# Side-chain edits to an antibody Fv against a nucleotidyltransferase domain

The site on this target, a polymerase beta nucleotidyltransferase domain-containing protein from Roseobacteraceae, mixes leucine, methionine and tryptophan with glutamates, lysines and histidines. A binder must cover the nonpolar side chains while accommodating the charged and polar groups among them. Every structure and every effect on binding described here comes from computation, not experiment.

Target sequence: MTRFEVLLEQRRQLHLKAAMAAWQTIHAQLASKGIEHELFGSLAKGDFREHSDIDLMILGKLTWEERAMVRRIAEDTASNAQVALDLFFAEDFNEKKILALLEH

Starting Fv: VH: EVQLVESGGGLVQPGGSLRLSCAASGLIVPFFSMSWVRQAPGKGLEWVSVFGVTGKTNNADSVKGRFTISRDNSKNTLYLQMNSLRAEDTAVYYCARRRRRSIFDVWGQGTTVTVSS VL: DIQMTQSPSSLSASVGDRVTITCRASQSIDIYLNWYQQKPGKAPKLLIYAADKLASGVPSRFSGSGSGTDFTLTISSLQPEDFAIYYCQEGVGRGYRTTFGPGTKVDIK

Backbone model:
Amino acid sequence: MTRFEVLLEQRRQLHLKAAMAAWQTIHAQLASKGIEHELFGSLAKGDFREHSDIDLMILGKLTWEERAMVRRIAEDTASNAQVALDLFFAEDFNEKKILALLEH
Amino acid sequence: EVQLVESGGGLVQPGGSLRLSCAASGLIVPFFSMSWVRQAPGKGLEWVSVFGVTGKTNNADSVKGRFTISRDNSKNTLYLQMNSLRAEDTAVYYCARRRRRSIFDVWGQGTTVTVSS
Amino acid sequence: DIQMTQSPSSLSASVGDRVTITCRASQSIDIYLNWYQQKPGKAPKLLIYAADKLASGVPSRFSGSGSGTDFTLTISSLQPEDFAIYYCQEGVGRGYRTTFGPGTKVDIK
């Protein structure tokens, strides 16, 4: 492994560690409030890269207050960890789109 | 990459108990809905149990009251406690990740449970 | 509970043949029908979801169709590696419940 390849792998592992910690925090808070959700994308598939996002789908129908709370939890946590977040609310999409996003 | 490995299968007498484990790598078990699916010899697939992402669980009617799904977040492991085992519980038991609409997109290799005198 | 049936229970076909497998639900399941392939001694593998969507890495010779109660899996040109049992599964059960079909065995002549 070249010196360049070693440095790239180290950055990837640090970014992955930050993303996992951020996700753990988001997941714990959403689960404690009974908010159904589903992780997808590269973090769910185990191929997370240095510039990858946390991809999160919020399931079910939410009140405006619940959507605001979820957005605050997820975005603040991701921002504090310096990890990008793509946040989706399933109620905003048709079901086939939801399933396609969750697959990939 | 993502891998699920079941263990804990074996030969057990009717009325006995057994605990199955599903250890994950490349996948953080608490982040996903997880299921057990079984397959009796020469038979098709039968859903057994689910652990939802928020901690809610459910079991198939055929095992309700006898089987309990659980997980240990610190060990990244899903469990199936099987009590009051019957001959008809003889099967290969698979651990699987459940996505929305019960899409099972990741499966383990299975562990065999034989209930026989 | 939703009952799932499959037809035929088994078939034999030659390499290059078009193979069609049908699945029927006892009540409407809309598009929420998944297909799995299981080879001898192996775990099932997701093939198709939402009736007609190919799972990642699945060859394009596989296709699905249908809605409501009647669904079809088609293999446009059967290959030797397609020897397997194919299961349909409904994804609409409340409380995360789900039912698989009994399976269709595909043998290569």

Numbering is sequential along each chain. Binder residues are marked VH or VL, and unmarked residues belong to the target.

## VH V53→T / VL A50→D

The predicted result of VH V53→T / VL A50→D is a large loss of binding relative to the starting design. VH V53 in CDR-H2 rests against H37, and VL A50 in CDR-L2 only grazes K96 and L99. The mutant yields no reliable pose. Both edits add polarity, which may be costly to bury, but their effects cannot be separated.

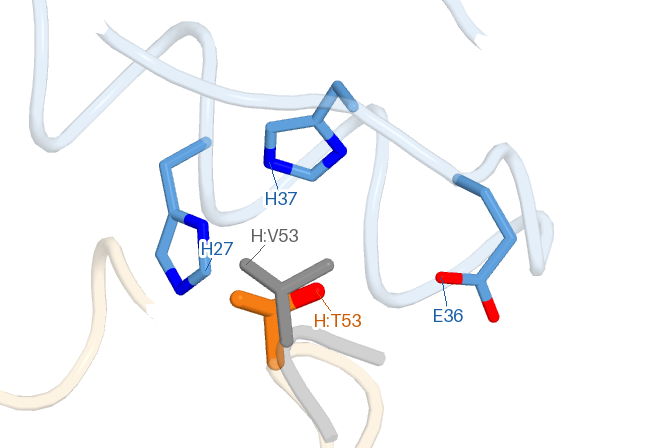
VH V53→T, laid onto the earlier pose near target H27, E36 and H37, with the old side chain gray, the new one orange and target residues blue. Throughout, dashed lines are the polar contacts of just the one model drawn; the text follows the consensus of the predictions, so the two can differ.

## VL Y49→W

In the VL Y49→W mutant, the modelled hold on the target is weaker. The framework tyrosine lies against L99 and E103. The larger indole may not fit there, although this mutant has no dependable pose to confirm it.

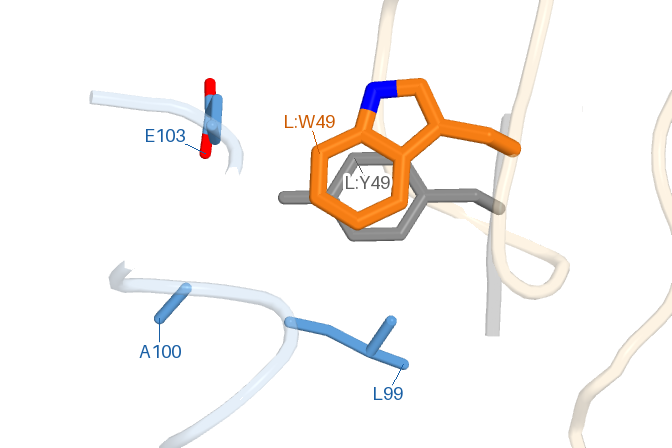
VL Y49→W with target L99, A100 and E103.

## VH R101→I / VL Y32→R

Put simply, VH R101→I / VL Y32→R is expected to make the Fv stick far less tightly. VH R101 in CDR-H3 forms a salt bridge with E95 and touches L99, while VL Y32 in CDR-L1 covers both. The mutant's placement is uncertain. Moving the positive charge between loops apparently fails to replace this arrangement, though either edit could be responsible. The starting design remains the running best.

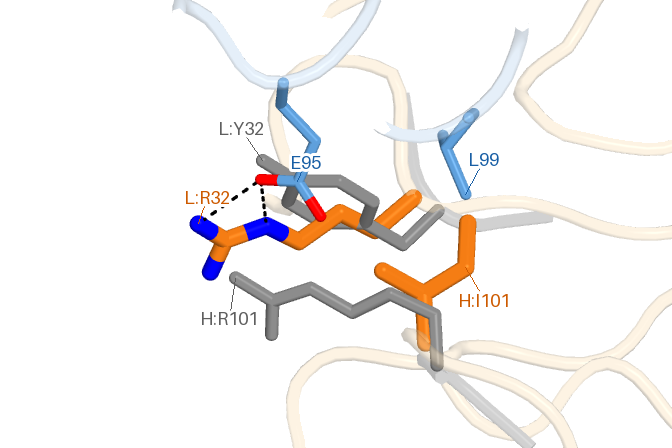
VH R101→I / VL Y32→R with target E95 and L99.

## VL I31→F

For VL I31→F, the prediction is enhanced binding. The CDR-L1 isoleucine touches only K96, whereas phenylalanine also reaches E95. The ring probably covers more of the hydrocarbon stems of these helical residues, outweighing a lost hydrogen bond between the VL S56 backbone and E103. This mutant becomes the running best.

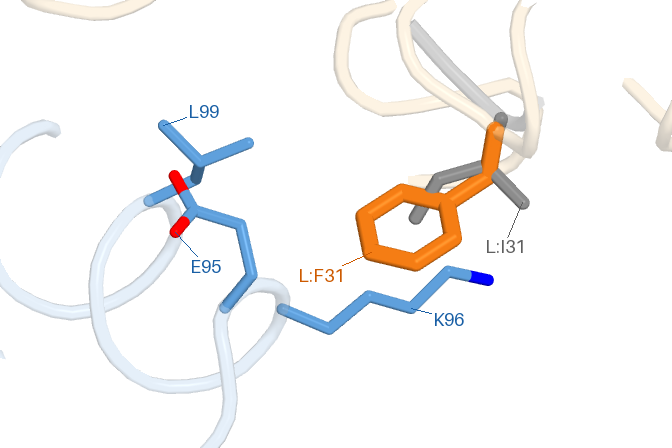
VL I31→F with target E95, K96 and L99.

## VH F31→H

With VH F31→H, the computed hold is weaker than that of the running best. The CDR-H1 phenylalanine sits against M20, W23 and Q24. Histidine hydrogen-bonds to W23 and Q24 and touches W23 and H27, but leaves M20. The new polar contacts seem a poor exchange for a larger, more hydrophobic ring.

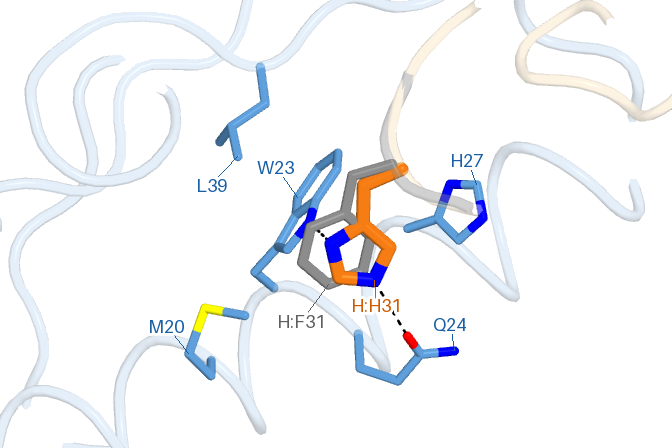
VH F31→H with target M20, W23, Q24, H27 and L39.

## VL Y32→E

VL Y32→E should, by prediction, leave the Fv sticking much as before. Glutamate gives up the ring's contacts with E95 and L99 and places a like charge near E95. VH R101 settles against E95 and may compensate, but the contacts do not fully explain this tolerance. The edit is not kept.

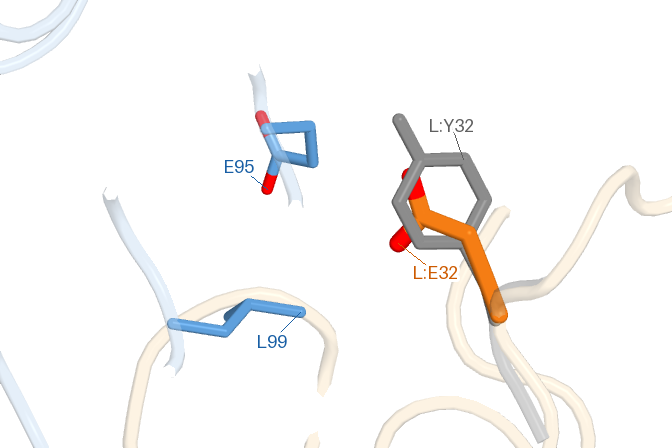
VL Y32→E with target E95 and L99.

## VH F32→I

The predicted effect of VH F32→I on binding is negligible. Phenylalanine contacts L39 and A44, while isoleucine has no lasting partner. CDR-H1 loses its earlier contacts with M20 and H27, but VH V29 takes up M20, VH L27 reaches L16 and VH V2 meets K45. This rearrangement may offset the missing ring. The running best is unchanged.

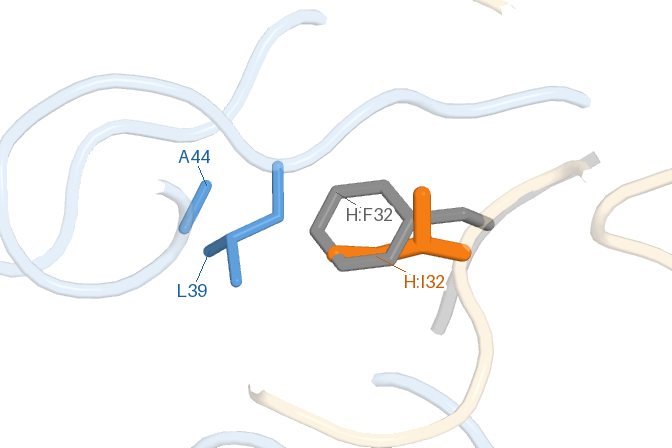
VH F32→I with target L39 and A44.

## VH V53→H

In the VH V53→H mutant, the predicted grip weakens. Histidine replaces valine's packing against H37 with a hydrogen bond to that residue's backbone. VH T54 loses its contact with G34 and its hydrogen bond to E36, and the VH P30 backbone releases H27. A polar ring appears to suit this strand less well than nonpolar packing does.

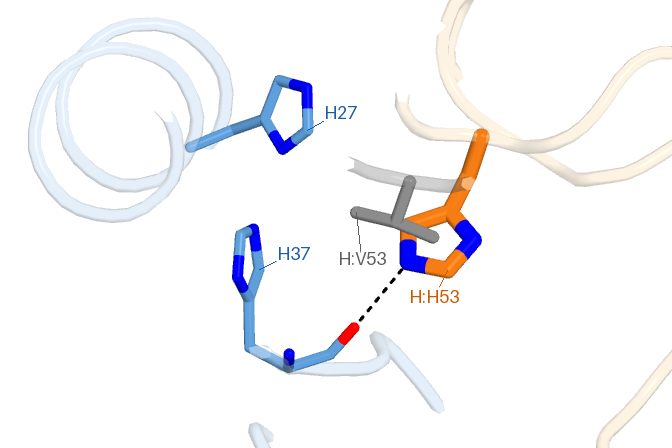
VH V53→H with target H27 and H37.

## VH P30→L

VH P30→L leaves the modelled Fv sticking about as tightly as the running best. A backbone hydrogen bond to H27 gives way to leucine packing on the same residue. The exchange appears even, and the edit is not carried forward.

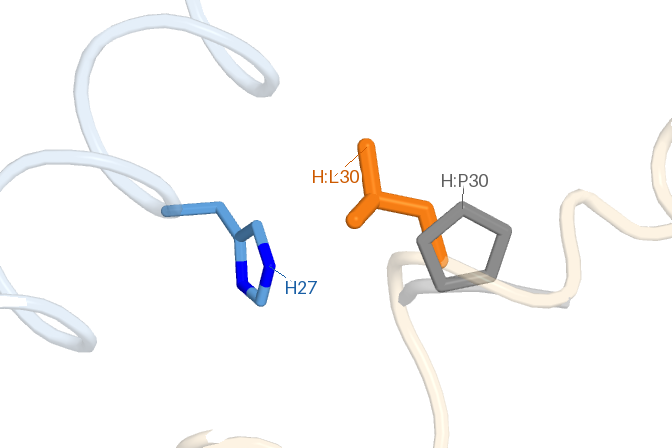
VH P30→L with target H27.

## VH P30→D / VH R100→L

For VH P30→D / VH R100→L, the computed outcome is stronger binding. Aspartate keeps the backbone hydrogen bond to H27 and adds another through its side chain. In CDR-H3, leucine gives up arginine's salt bridge with E95, retains the backbone bond to E38, and extends the packing on L99 and L102 to L59.

A leucine cluster plausibly suits a nonpolar partner, and E95 still has VH R101 as well as a new hydrogen bond from VL Y32. Neither edit is tested alone, so the gain belongs to the pair. Both enter the running best.

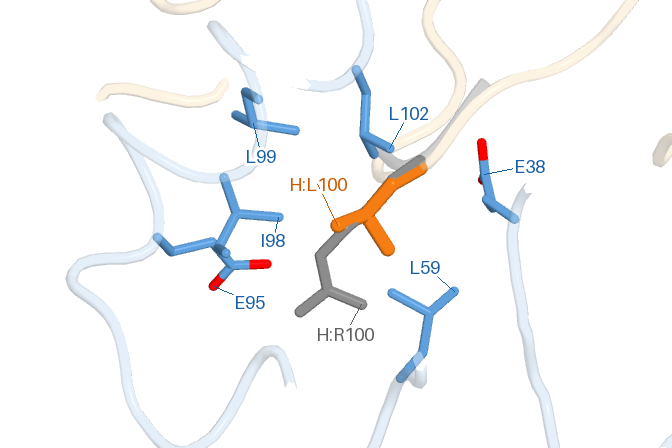
VH R100→L with target E38, L59, E95, I98, L99 and L102.

## VH R99→F

In the VH R99→F mutant, the expected hold on the target is weaker. Arginine forms a salt bridge with E38, hydrogen-bonds to the backbones of L39 and L102, and touches E103. Phenylalanine merely leans on E38. The likely cost is the loss of a charged donor that links separate parts of the target.

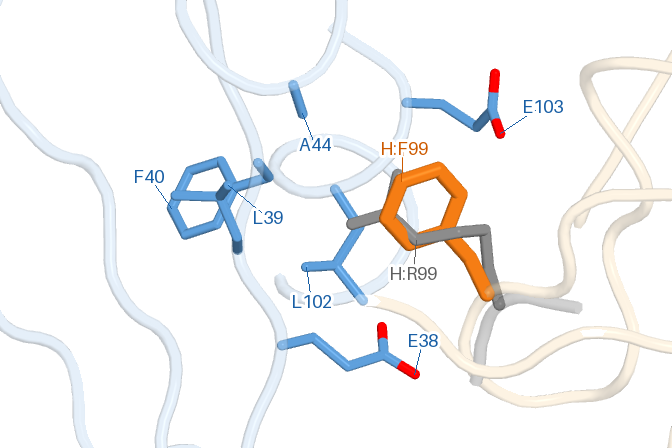
VH R99→F with target E38, L39, F40, A44, L102 and E103.

## VH V53→W / VH T54→R

Together, VH V53→W / VH T54→R are predicted to leave the Fv sticking much as before. Tryptophan spreads beyond H37 to A31, G34, I35 and E36. Arginine stays on G34 but trades threonine's hydrogen bond to E36 for one to the A31 backbone. Meanwhile VH L100 loses E38 and L59, and VL Y96 loses E36, which may cancel the broader coverage. Neither edit is kept.

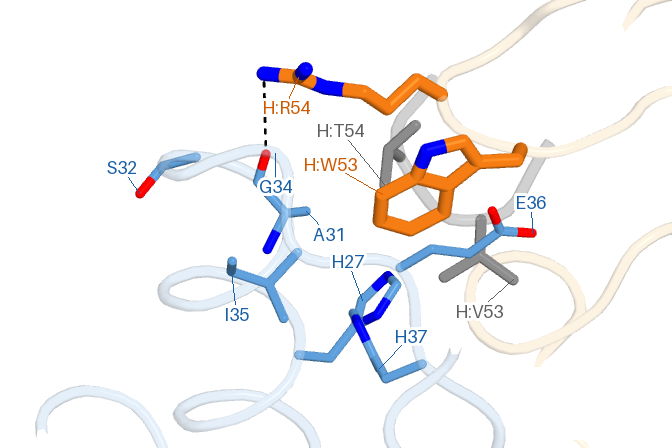
VH V53→W / VH T54→R with target H27, A31, S32, G34, I35, E36 and H37.

## VH D105→Y

The calculation for VH D105→Y shows essentially no change in binding. Tyrosine keeps the contact with E103 and removes the like-charge pairing. VH R97 shifts its hydrogen bond from the A44 backbone to that of H104, and other contacts come and go. The repulsion may cost little at the target's chain end, and aspartate stays.

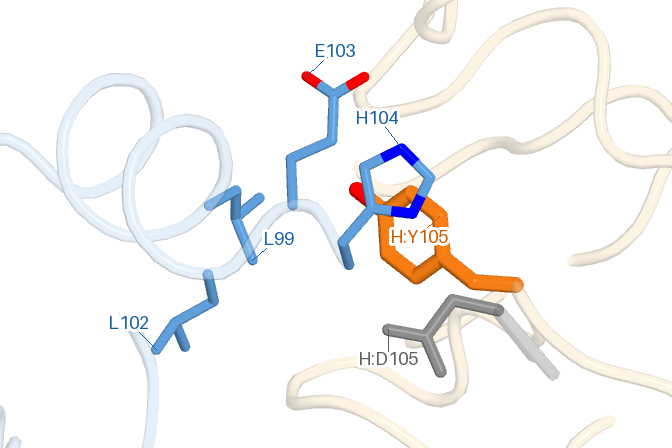
VH D105→Y with target L99, L102, E103 and H104.

## VH V53→I

With VH V53→I, the modelled hold is about the same. Isoleucine keeps H37 and adds H27 and E36, while VH F31 loses H27 and VH T54 loses its hydrogen bond to E36. Extra nonpolar bulk seems to be tolerated but to displace its neighbours' contacts, and valine is retained.

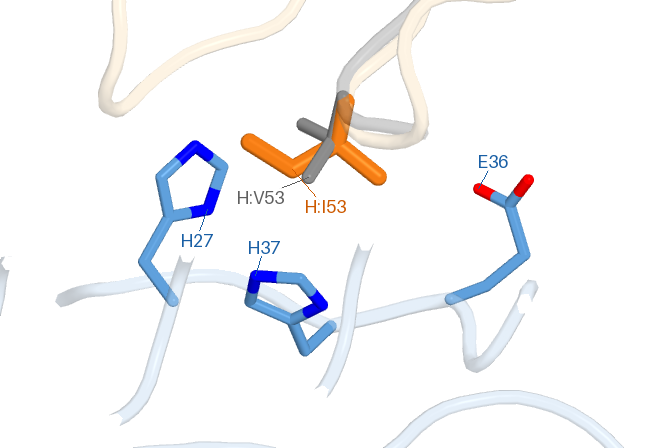
VH V53→I with target H27, E36 and H37.

## VL Y32→F

In short, VL Y32→F is expected to stick about as well as the running best. The ring still covers E95 and L99 but can no longer hydrogen-bond to E95. The hydroxyl therefore seems to contribute little, consistent with the earlier tolerance of glutamate. Tyrosine remains.

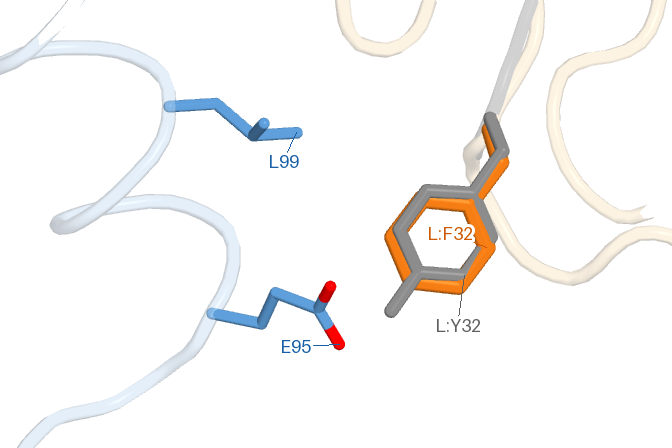
VL Y32→F with target E95 and L99.

## VH F31→W

For VH F31→W, the prediction is improved binding. Tryptophan keeps phenylalanine's contacts with M20, W23 and Q24, lets go of H27, and reaches L39 and L43. Elsewhere, VH D105 moves away from E103, and VH R99 and VH I103 meet H104. Given the loss with histidine, a large hydrophobic ring probably fills this pocket best. The edit is carried forward.

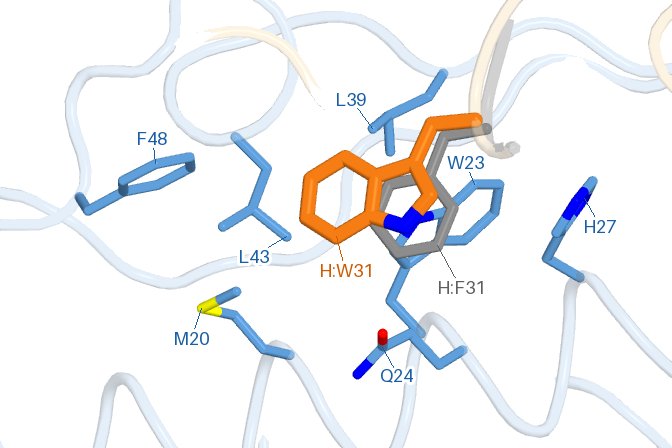
VH F31→W with target M20, W23, Q24, H27, L39, L43 and F48.

## Final design

The best design overall carries VH P30→D / VH F31→W / VH R100→L / VL I31→F. Its predicted binding is far stronger than that of the starting design, and its interface is modelled with confidence.

Final Fv: VH: EVQLVESGGGLVQPGGSLRLSCAASGLIVDWFSMSWVRQAPGKGLEWVSVFGVTGKTNNADSVKGRFTISRDNSKNTLYLQMNSLRAEDTAVYYCARRRLRSIFDVWGQGTTVTVSS VL: DIQMTQSPSSLSASVGDRVTITCRASQSIDFYLNWYQQKPGKAPKLLIYAADKLASGVPSRFSGSGSGTDFTLTISSLQPEDFAIYYCQEGVGRGYRTTFGPGTKVDIK

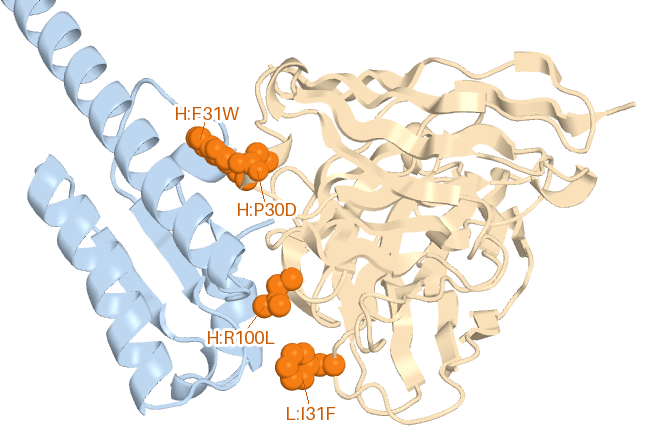
The whole final complex, with the target pale blue, the binder pale orange and the side chains that differ from the start as orange spheres.

## What the target wants from a binder

The predictions favor a large aromatic side chain at VH 31, in the pocket of M20, W23, Q24, L39 and L43, and phenylalanine at VL 31, along E95, K96 and L99. They also favor leucine at VH 100 against L59, L99 and L102 together with aspartate at VH 30 beside H27, a combination supported only as a pair. Arginine is preferred at VH 99, where it engages E38 and nearby backbone. The salt bridge from VH R101 to E95 also looks worth keeping, although it is never tested alone.

VH 53 is best kept nonpolar, with no computed benefit from added size. VH 32, VH 105 and VL 32 accept the single edits tried without gain. The predictions argue against histidine at VH 31 or VH 53, phenylalanine at VH 99 and tryptophan at VL 49, and most strongly against the pairs VH V53→T / VL A50→D and VH R101→I / VL Y32→R.